Designing an antibody Fv against a Bradyrhizobium DUF6894 protein

The target is a DUF6894 domain-containing protein from Bradyrhizobium, possibly a single domain of the full protein. The site spans a helix and the loop leading into it, nearby strand and loop residues, and the C-terminal tail.

Target sequence: MPYYSFDLVVGEEFKNQGGIILEDIEVASDRAVQLATELSQVKPELQSKGCAVRVTDRDHKEVYRTPLDPVPAWRR

Starting Fv: VH: QVQLVQSGAEVKKPGASVKVSCKASGYTPVVFSINWVRQAPGQGLEWMGWIRPYGDKTNYAQKVQGRVTMTADTSTSTAYMDLRSLRSDDTAVYYCARTQVGGGYKFLLVWGQGTTVTVSS VL: DIVMTQTPLSLSVTPGQPASISCKSSQSLVRSDGQSSLYWYLQKPGQPPQLLIYKASNRASGVPDRFSGSGSGTDFTLKISRVEAEDVGIYYCMQSFQLPYTFGQGTKVEIK

Predicted starting complex, target first:
């Protein structure tokens, strides 16, 4: 099963949030949405600052990104 | 809200092919698969396969393997299902549906309106 | 392939009365976190299917609380505590535990 890593994106900085082995990119994308929601709740100072959670694969390629601020579900 | 809008009804003869389109209104991430599910008149739902535009991945149900090709055009947010060598028992309503993941589980949440394909001699 | 078997295939119900639909899978749908990859859909006349219940027992957004799902593993039940006219249609269970995804045969619910 593939490995995915998650970063909090603040401006041009990436702050590693850890990684995990997950079934596929669809599951990893859902985990990123969960993490973005949790970070927005735990760290409200990140709201409305264009922050995001990004997902990278084993080769360090960004494969998905979701904002911390609310968007329509179909956009995530 | 995400909506999936499908192409119009088709009437075909046995041996022909049909290509049904499924356009997502607005933006949809390429990592989520589009499933195709059909329903013959008076019958239940039958999963045909999915396409995940990211990585050009497909998975086809064995019953239609070899006769179906699923593609996507990410620039237009449109998925396509091409079914070849049509038979009368391919007469059905064809639905597209986007995979939703919740808590690590996959299911079908957003569905297109359906496309009726009639195969008759 | 996982075979999904629904019973009954047809129900005729007096408005305000309860309804119960059974779905049985040919193998366990339990994943590593103890929940089941089992979903209930309603297809109203002339409409595409719509999600009612996900992971066996969780109501989808906007679904009235008269709908409830229960069960785990191989045996699942959808209950409607008081059937209303708007509940008419065909109910399907679906598994996504493994490919190919499969549906039950459907249960047609009608009002007497």
């Amino acid at each position: 099963m593939p490995y995915y890593s998650f970063d909090l994106v603040v401006g041009e900085e990436f702050k590693n949030q850890g990684g995990i082995i997950l079934e596929d990119i669809e599951v990893a994308s859902d985990r990123a949405v969960q993490l973005a929601t949790e970070l927005s709740q735990v760290k409200p100072e990140l709201q409305s600052k264009g922050c995001a959670v990004r997902v990278t694969d084993r080769d360090h390629k960004e494969v998905y990104r979701t904002p911390l601020d609310p968007v329509p579900a179909w956009r995530r | 809200q995400v909506q999936l809008v499908q192409s119009g009804a088709e009437v075909k003869k046995p041996g022909a092919s049909v290509k049904v389109s499924c356009k997502a209104s607005g933006y949809t991430p390429v990592v989520f698969s589009i499933n195709w599910v059909r329903q013959a008149p008076g019958q239940g739902l039958e999963w045909m396969g999915w396409i995940r535009p990211y990585g050009d991945k497909t998975n086809y149900a064995q019953k239609v393997q070899g006769r179906v090709t699923m593609t996507a055009d990410t620039s237009t947010s449109t998925a396509y299902m091409d079914l070849r060598s049509l038979r009368s028992d391919d007469t059905a309503v064809y639905y597209c549906a986007r995979t939703q993941v919740g808590g690590g589980y996959k299911f079908l949440l957003v569905w297109g309106q359906g496309t009726t394909v009639t195969v008759s001699s | 392939d996982i075979v999904m078997t629904q019973t009954p295939l047809s129900l005729s119900v007096t408005p305000g009365q309860p309804a119960s639909i059974s779905c049985k899978s040919s193998q366990s749908l339990v994943r590593s976190d103890g929940q089941s990859s089992l979903y209930w859909y309603l297809q109203k006349p002339g409409q595409p299917p719509q999600l009612l219940i996900y992971k066996a027992s969780n109501r989808a957004s906007g679904v009235p609380d008269r709908f409830s799902g229960s069960g785990s593993g191989t045996d699942f039940t959808l209950k409607i505590s008081r059937v209303e006219a708007e509940d008419v249609g065909i109910y399907y269970c679906m598994q996504s535990f493994q490919l190919p995804y499969t549906f039950g045969q459907g249960t047609k619910v009608e009002i007497k």

Binder residues carry H: for the heavy chain or L: for the light chain, and target residues have no prefix. Numbering runs sequentially along each chain and follows no antibody scheme. All structures and binding outcomes here come from computational prediction, and none is measured. Each variant is built on and compared with the incumbent, the best design so far.

1. What happens when H:Ser33 to His in CDR-H1 is paired with H:Arg52 to His in CDR-H2? The pair is predicted to weaken binding, and the starting design stays. Imidazole rings replace a small hydroxyl side chain and a long, positively charged one. Neither design is placed reliably on the target, so contacts cannot explain the difference.

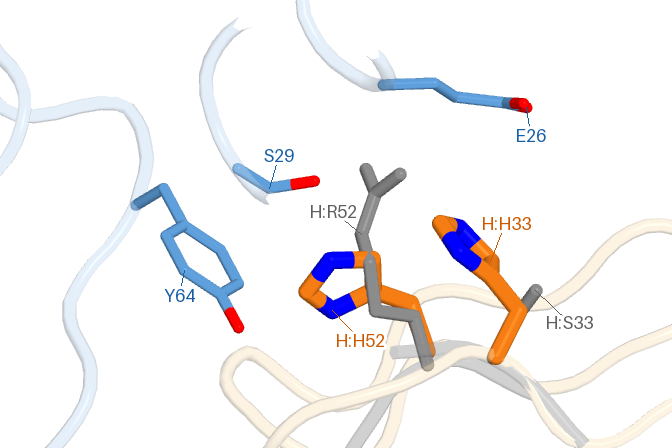
H:Ser33 to His and H:Arg52 to His appear with Glu26, Ser29 and Tyr64, the old binder laid onto the new pose, with old side chains gray, new ones orange and target residues blue. Here and below, any dashes link polar atoms that lie close in one sampled model; the text counts only contacts that most of the models share.

2. How does the design fare with H:Gly26 to Met in CDR-H1 and H:Thr99 to Lys in CDR-H3? This variant is inferior by the score and is dropped. Both swaps add bulk and the lysine adds charge, but with the binding mode uncertain before and after, the cause remains open.

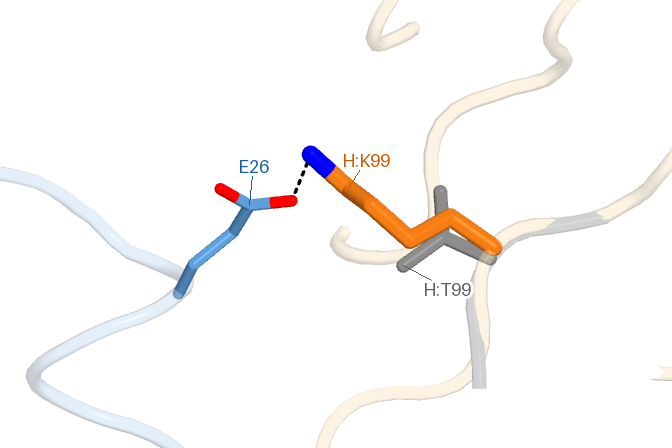
H:Thr99 to Lys is shown with Glu26, the old binder laid onto the new pose.

3. What comes of two swaps within CDR-H3, H:Gly104 to Phe and H:Lys106 to Arg? Binding is predicted to weaken, so neither is kept. The arginine preserves the positive charge, while the phenylalanine puts a large ring at a flexible backbone position. That could restrict the loop, though there is no dependable pose to check the idea against.

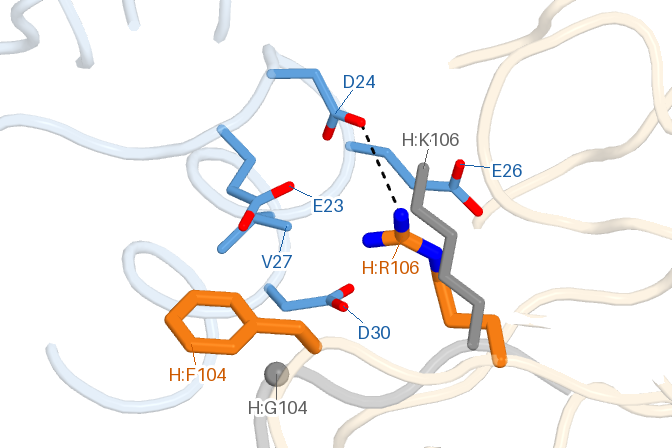
H:Gly104 to Phe and H:Lys106 to Arg are drawn with Glu23, Asp24, Glu26, Val27 and Asp30.

4. Where do H:Val31 to Ser in CDR-H1 and H:Arg52 to Tyr in CDR-H2 leave the design? By the score it is inferior to the start, which remains the incumbent. The variant gives up a small hydrophobic group and a positive charge. Its placement is again too uncertain to interpret.

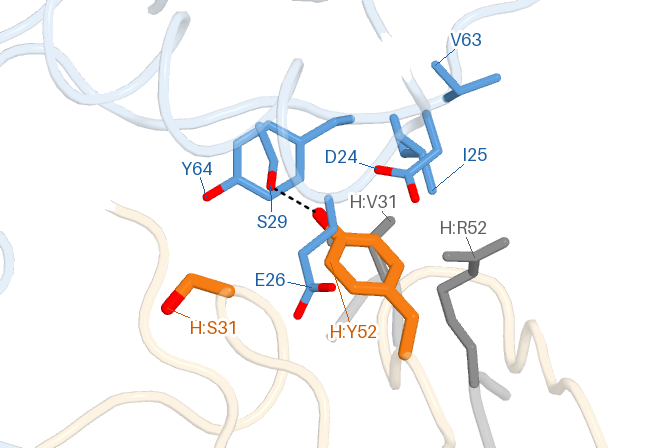
H:Val31 to Ser and H:Arg52 to Tyr appear with Asp24, Ile25, Glu26, Ser29, Val63 and Tyr64.

5. What does H:Gly102 to His in CDR-H3 do alone? It is predicted to strengthen binding, and the variant becomes the incumbent. The Fv now takes a defined position on the target, yet the histidine itself makes no consistent contact. The benefit may be indirect: replacing glycine narrows the shapes a backbone can adopt, which could help the loop present its other residues.

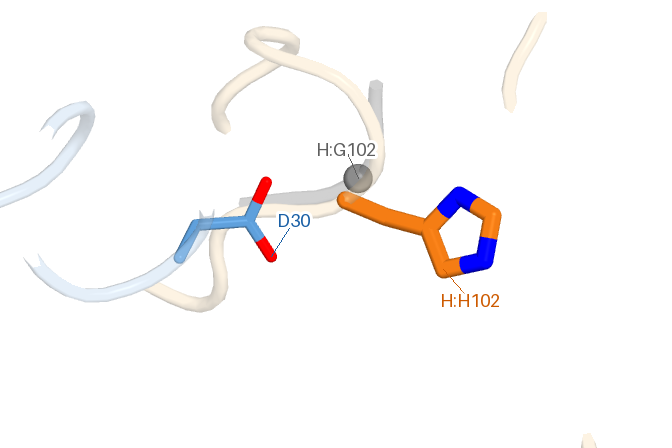
H:Gly102 to His is shown with Asp30.

6. What follows from H:Pro29 to Phe in CDR-H1 together with H:Gly103 to His in CDR-H3? The variant is far superior by the score, and both swaps carry forward. H:Gly103 only grazes Asp30, whereas the histidine makes a backbone hydrogen bond to it and also lies against Gln34 and hydrogen-bonds to it. H:Pro29 rests on Tyr64, but its replacement has no lasting contact, and H:Thr28 meets that tyrosine instead. The pose shifts, taking H:Phe32 off Glu26 and breaking a salt bridge between L:Arg31 and Glu23. A better fit to the polar face of the helix plausibly contributes, although neither swap is tested alone.

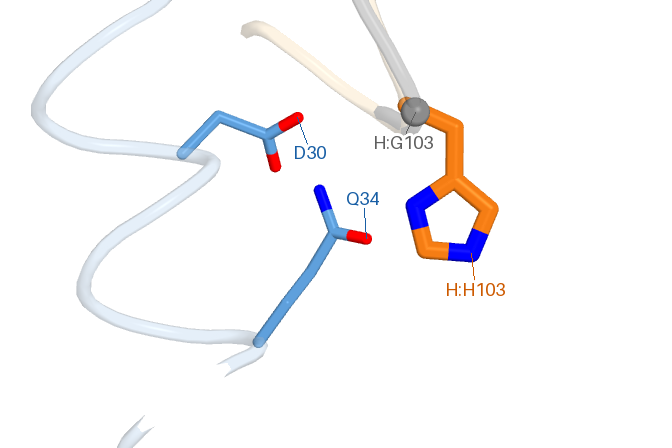
H:Gly103 to His is drawn with Asp30 and Gln34.

7. How does the new incumbent respond to H:Arg52 to Tyr plus H:Val101 to Asn in CDR-H3? These swaps are predicted to weaken binding greatly and are discarded. In the incumbent, H:Arg52 forms salt bridges with Asp24 and Glu26, while H:Val101 sits against Glu26 and Asp30. The variant has no reliable pose. Tyrosine cannot replace the charge pairing, a likely cost, but the asparagine may share the blame.

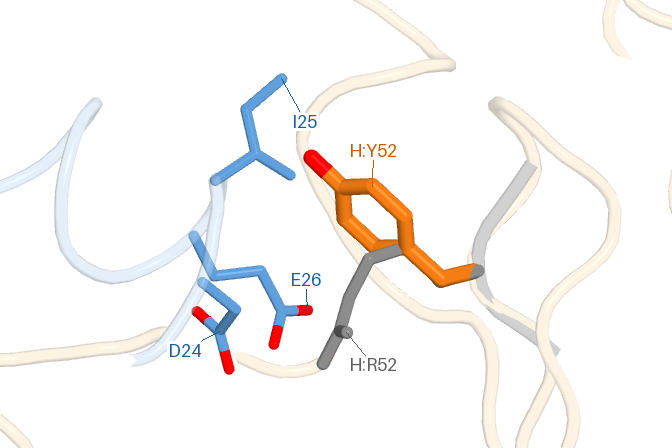
H:Arg52 to Tyr appears with Asp24, Ile25 and Glu26, the variant laid onto the earlier design's pose.

8. What about H:Arg98 to Gln with H:Val101 to Lys, both in CDR-H3? The result is far inferior by the score, and the incumbent stands. H:Arg98 only brushes Arg76 and H:Val101 lies against Glu26 and Asp30, but after the swaps the Fv cannot be placed with confidence. Lysine might seem suited to those acidic neighbours, yet the space may call for a compact side chain. Losing the arginine could also disturb the base of the loop.

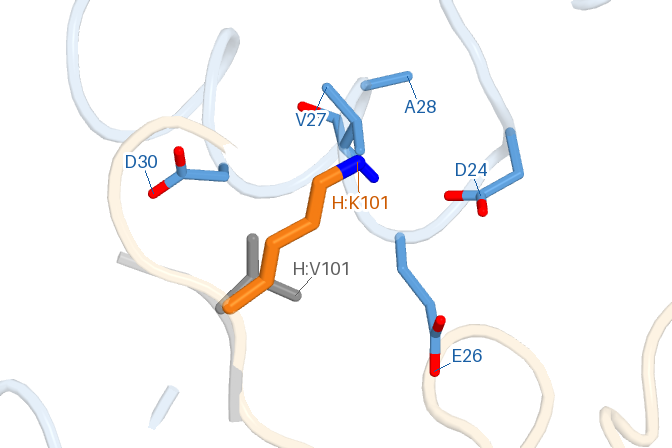
H:Val101 to Lys appears with Asp24, Glu26, Val27, Ala28 and Asp30, the variant laid onto the earlier design's pose.

9. What is the effect of H:Val30 to Ile in CDR-H1 and H:Gln100 to Trp in CDR-H3? Together they are predicted to strengthen binding, giving a new incumbent. Valine and isoleucine alike only skim Val63. The glutamine makes a glancing contact with Ala73, while the tryptophan packs against Trp74, and H:Phe32 gains contact with Ser29. The meeting of two broad aromatic side chains is the likelier source of the gain, though the isoleucine cannot be ruled out.

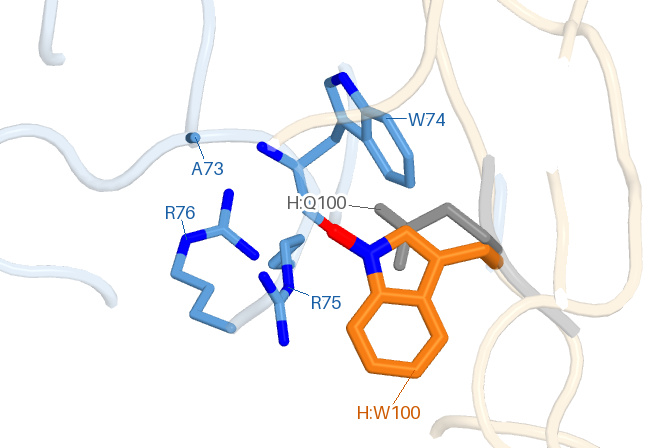
H:Gln100 to Trp is shown with Ala73, Trp74, Arg75 and Arg76.

10. How do H:Phe32 to Asn in CDR-H1 and H:Val101 to Ile compare with the incumbent? Predicted binding weakens sharply, so both are set aside. The phenylalanine lies against Ser29 and Tyr64, and the asparagine trades those contacts for a hydrogen bond to Glu26. H:Thr28 also leaves Tyr64. The isoleucine retains Glu26 and Asp30 and reaches Val27 as well. Lost packing around Tyr64 may outweigh these additions.

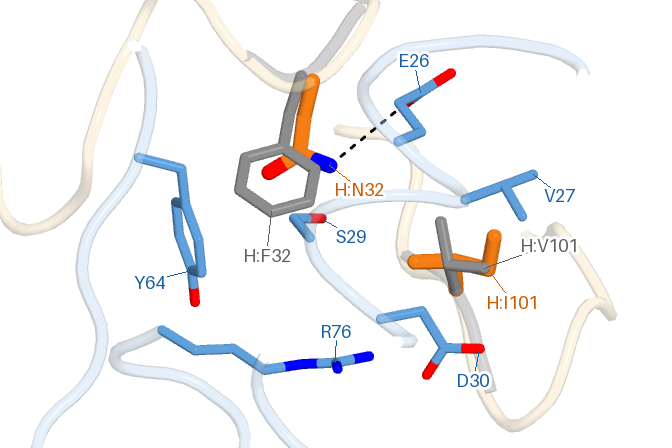
H:Phe32 to Asn and H:Val101 to Ile are drawn with Glu26, Val27, Ser29, Asp30, Tyr64 and Arg76.

11. What if the only swap is H:Phe32 to His? The variant is far inferior by the score and is not kept. Where phenylalanine packs against Ser29 and Tyr64, histidine makes only faint contact with Glu26, Ser29 and Arg76, and H:Lys106 stops packing against Glu26. This variant isolates the position, and it suggests that a smaller, more polar ring cannot fill the phenyl group's role.

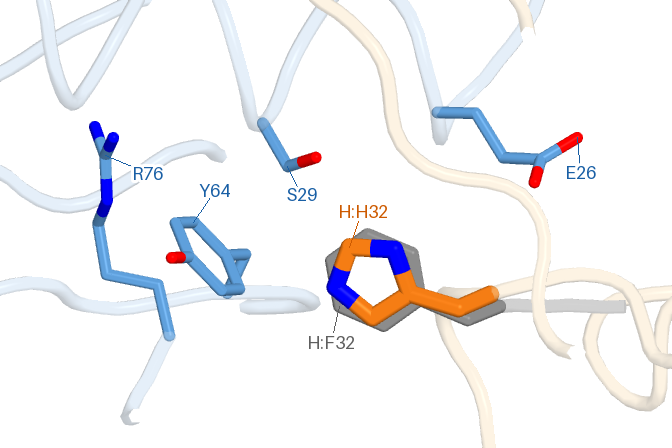
H:Phe32 to His appears with Glu26, Ser29, Tyr64 and Arg76.

12. And if H:Phe32 to His comes with H:His103 to Asn? The combination is predicted to weaken binding greatly, leaving the incumbent in place. H:His32 again loses the packing against Ser29 and Tyr64. The asparagine keeps the backbone hydrogen bond to Asp30 and hydrogen-bonds to Gln34, where the histidine packs. H:Val101 gains Val27, but H:Gly104 loses its backbone hydrogen bond to Asp30 and H:Lys106 its packing against Glu26. Since the H:Phe32 swap is very costly alone, the asparagine's own effect is unclear.

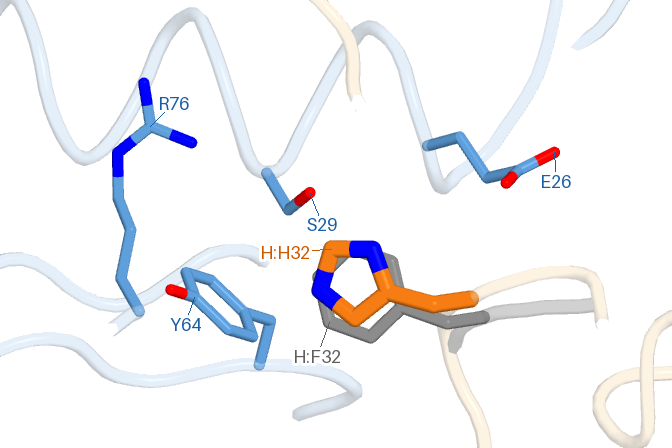
H:Phe32 to His is shown in this paired variant with Glu26, Ser29, Tyr64 and Arg76.

13. What do H:Arg98 to Tyr and H:Phe107 to Leu do in CDR-H3? They make the design far inferior by the score and are dropped. The arginine's marginal contact with Arg76 disappears, and neither H:Phe107 nor the leucine engages the target consistently. The contacts do not explain so large a loss. One or both original residues may support the loop's shape.

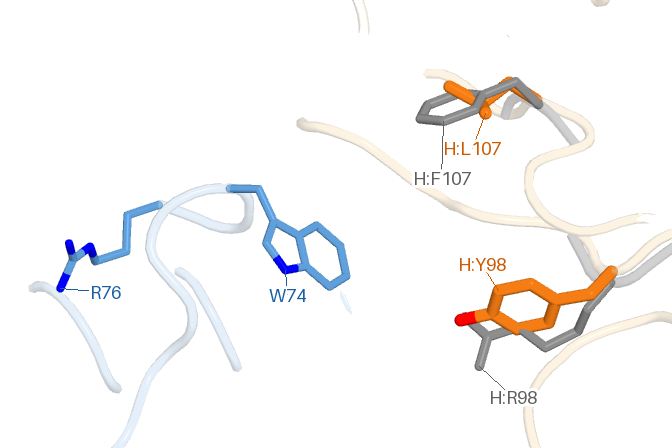
H:Arg98 to Tyr and H:Phe107 to Leu are drawn with Trp74 and Arg76.

14. How does H:Leu109 to Trp, near the end of CDR-H3, turn out? Predicted binding is essentially unchanged, and the incumbent keeps its leucine. That leucine rests against Trp74, whereas the tryptophan rests against Ala73. One hydrophobic contact appears to substitute for another, with no evident return on the extra bulk.

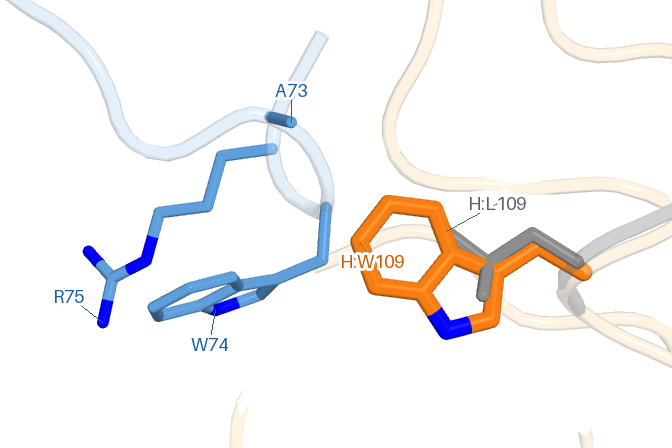
H:Leu109 to Trp appears with Ala73, Trp74 and Arg75.

15. What results from H:Phe32 to Arg alongside H:His103 to Thr? Binding is predicted to weaken by a wide margin, and neither swap is adopted. The arginine hydrogen-bonds to Ser29 but does not reproduce the ring's packing against Ser29 and Tyr64. The threonine holds neither Asp30 nor Gln34. H:Gly104 also loses its backbone hydrogen bond to Asp30, and H:Arg52 its packing against Asp24. The cost is probably spread over several parts of the interface.

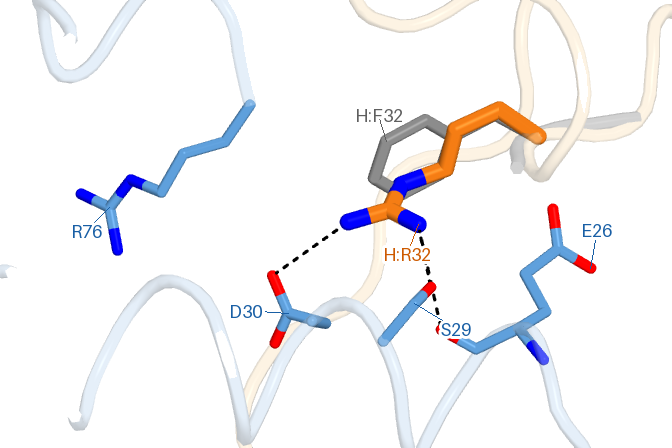
H:Phe32 to Arg is shown with Glu26, Ser29, Asp30 and Arg76, the old binder laid onto the new pose.

16. How does the design fare with H:Val31 to Leu and H:Thr99 to His? By the score it is far inferior, so the incumbent stays. The leucine keeps the valine's contacts with Ile25 and Tyr64, and the histidine packs against Glu26 as the threonine does, adding a hydrogen bond. Nearby, however, H:Phe32 moves from Ser29 and Tyr64 to Glu26, and H:Thr28 loses Tyr64. One or both larger side chains may keep their own contacts while displacing their neighbours.

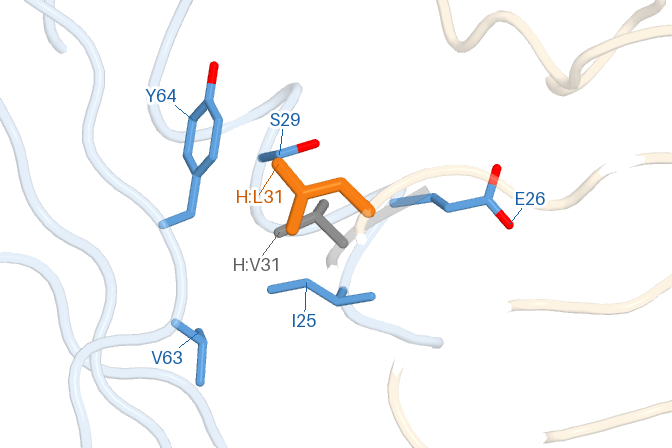
H:Val31 to Leu is drawn with Ile25, Glu26, Ser29, Val63 and Tyr64.

The best design overall is variant 9, which carries H:Pro29 to Phe, H:Val30 to Ile, H:Gln100 to Trp, H:Gly102 to His and H:Gly103 to His. It is far superior to the start by the score, and its interface is predicted with confidence.

Final Fv: VH: QVQLVQSGAEVKKPGASVKVSCKASGYTFIVFSINWVRQAPGQGLEWMGWIRPYGDKTNYAQKVQGRVTMTADTSTSTAYMDLRSLRSDDTAVYYCARTWVHHGYKFLLVWGQGTTVTVSS VL: DIVMTQTPLSLSVTPGQPASISCKSSQSLVRSDGQSSLYWYLQKPGQPPQLLIYKASNRASGVPDRFSGSGSGTDFTLKISRVEAEDVGIYYCMQSFQLPYTFGQGTKVEIK

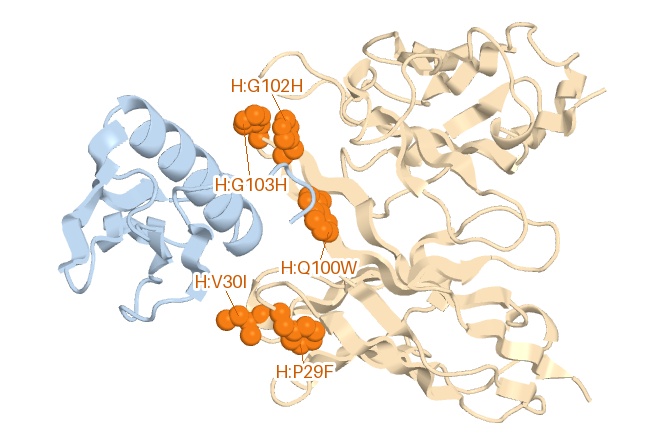
The whole final complex shows the target in pale blue and the binder in pale orange, with side chains that differ from the start as orange spheres.

The predictions favor a binder whose heavy-chain loops match the target's acidic stretch with positive charge and hydrogen bonds. H:Arg52 and H:Lys106 form salt bridges with Asp24 and Glu26, and H:Ser33 hydrogen-bonds to Glu26. Compact H:Thr99 and H:Val101 pack against that same glutamate. Further along the helix, H:His103 and H:Gly104 make backbone hydrogen bonds to Asp30, and the histidine lies against Gln34.

Around this polar region, the predictions favor hydrophobic and aromatic packing. H:Thr28, H:Val31 and H:Phe32 gather on Tyr64, with the phenylalanine the most clearly supported choice. H:Tyr54 covers Ile25 and Val63 and hydrogen-bonds to Asp57, though no variant tests it. H:Trp100 and H:Leu109 meet Trp74, and tryptophan is tolerated in place of that leucine. H:His102 is preferred to glycine despite having no steady contact.

The predictions argue against polar or charged replacements for H:Phe32, even those that add a hydrogen bond. They also disfavor removing H:Arg52, replacing H:Val101, enlarging H:Val31 or H:Thr99, and altering H:Arg98 or H:Phe107, although these warnings rest on paired swaps and are less certain for any single position.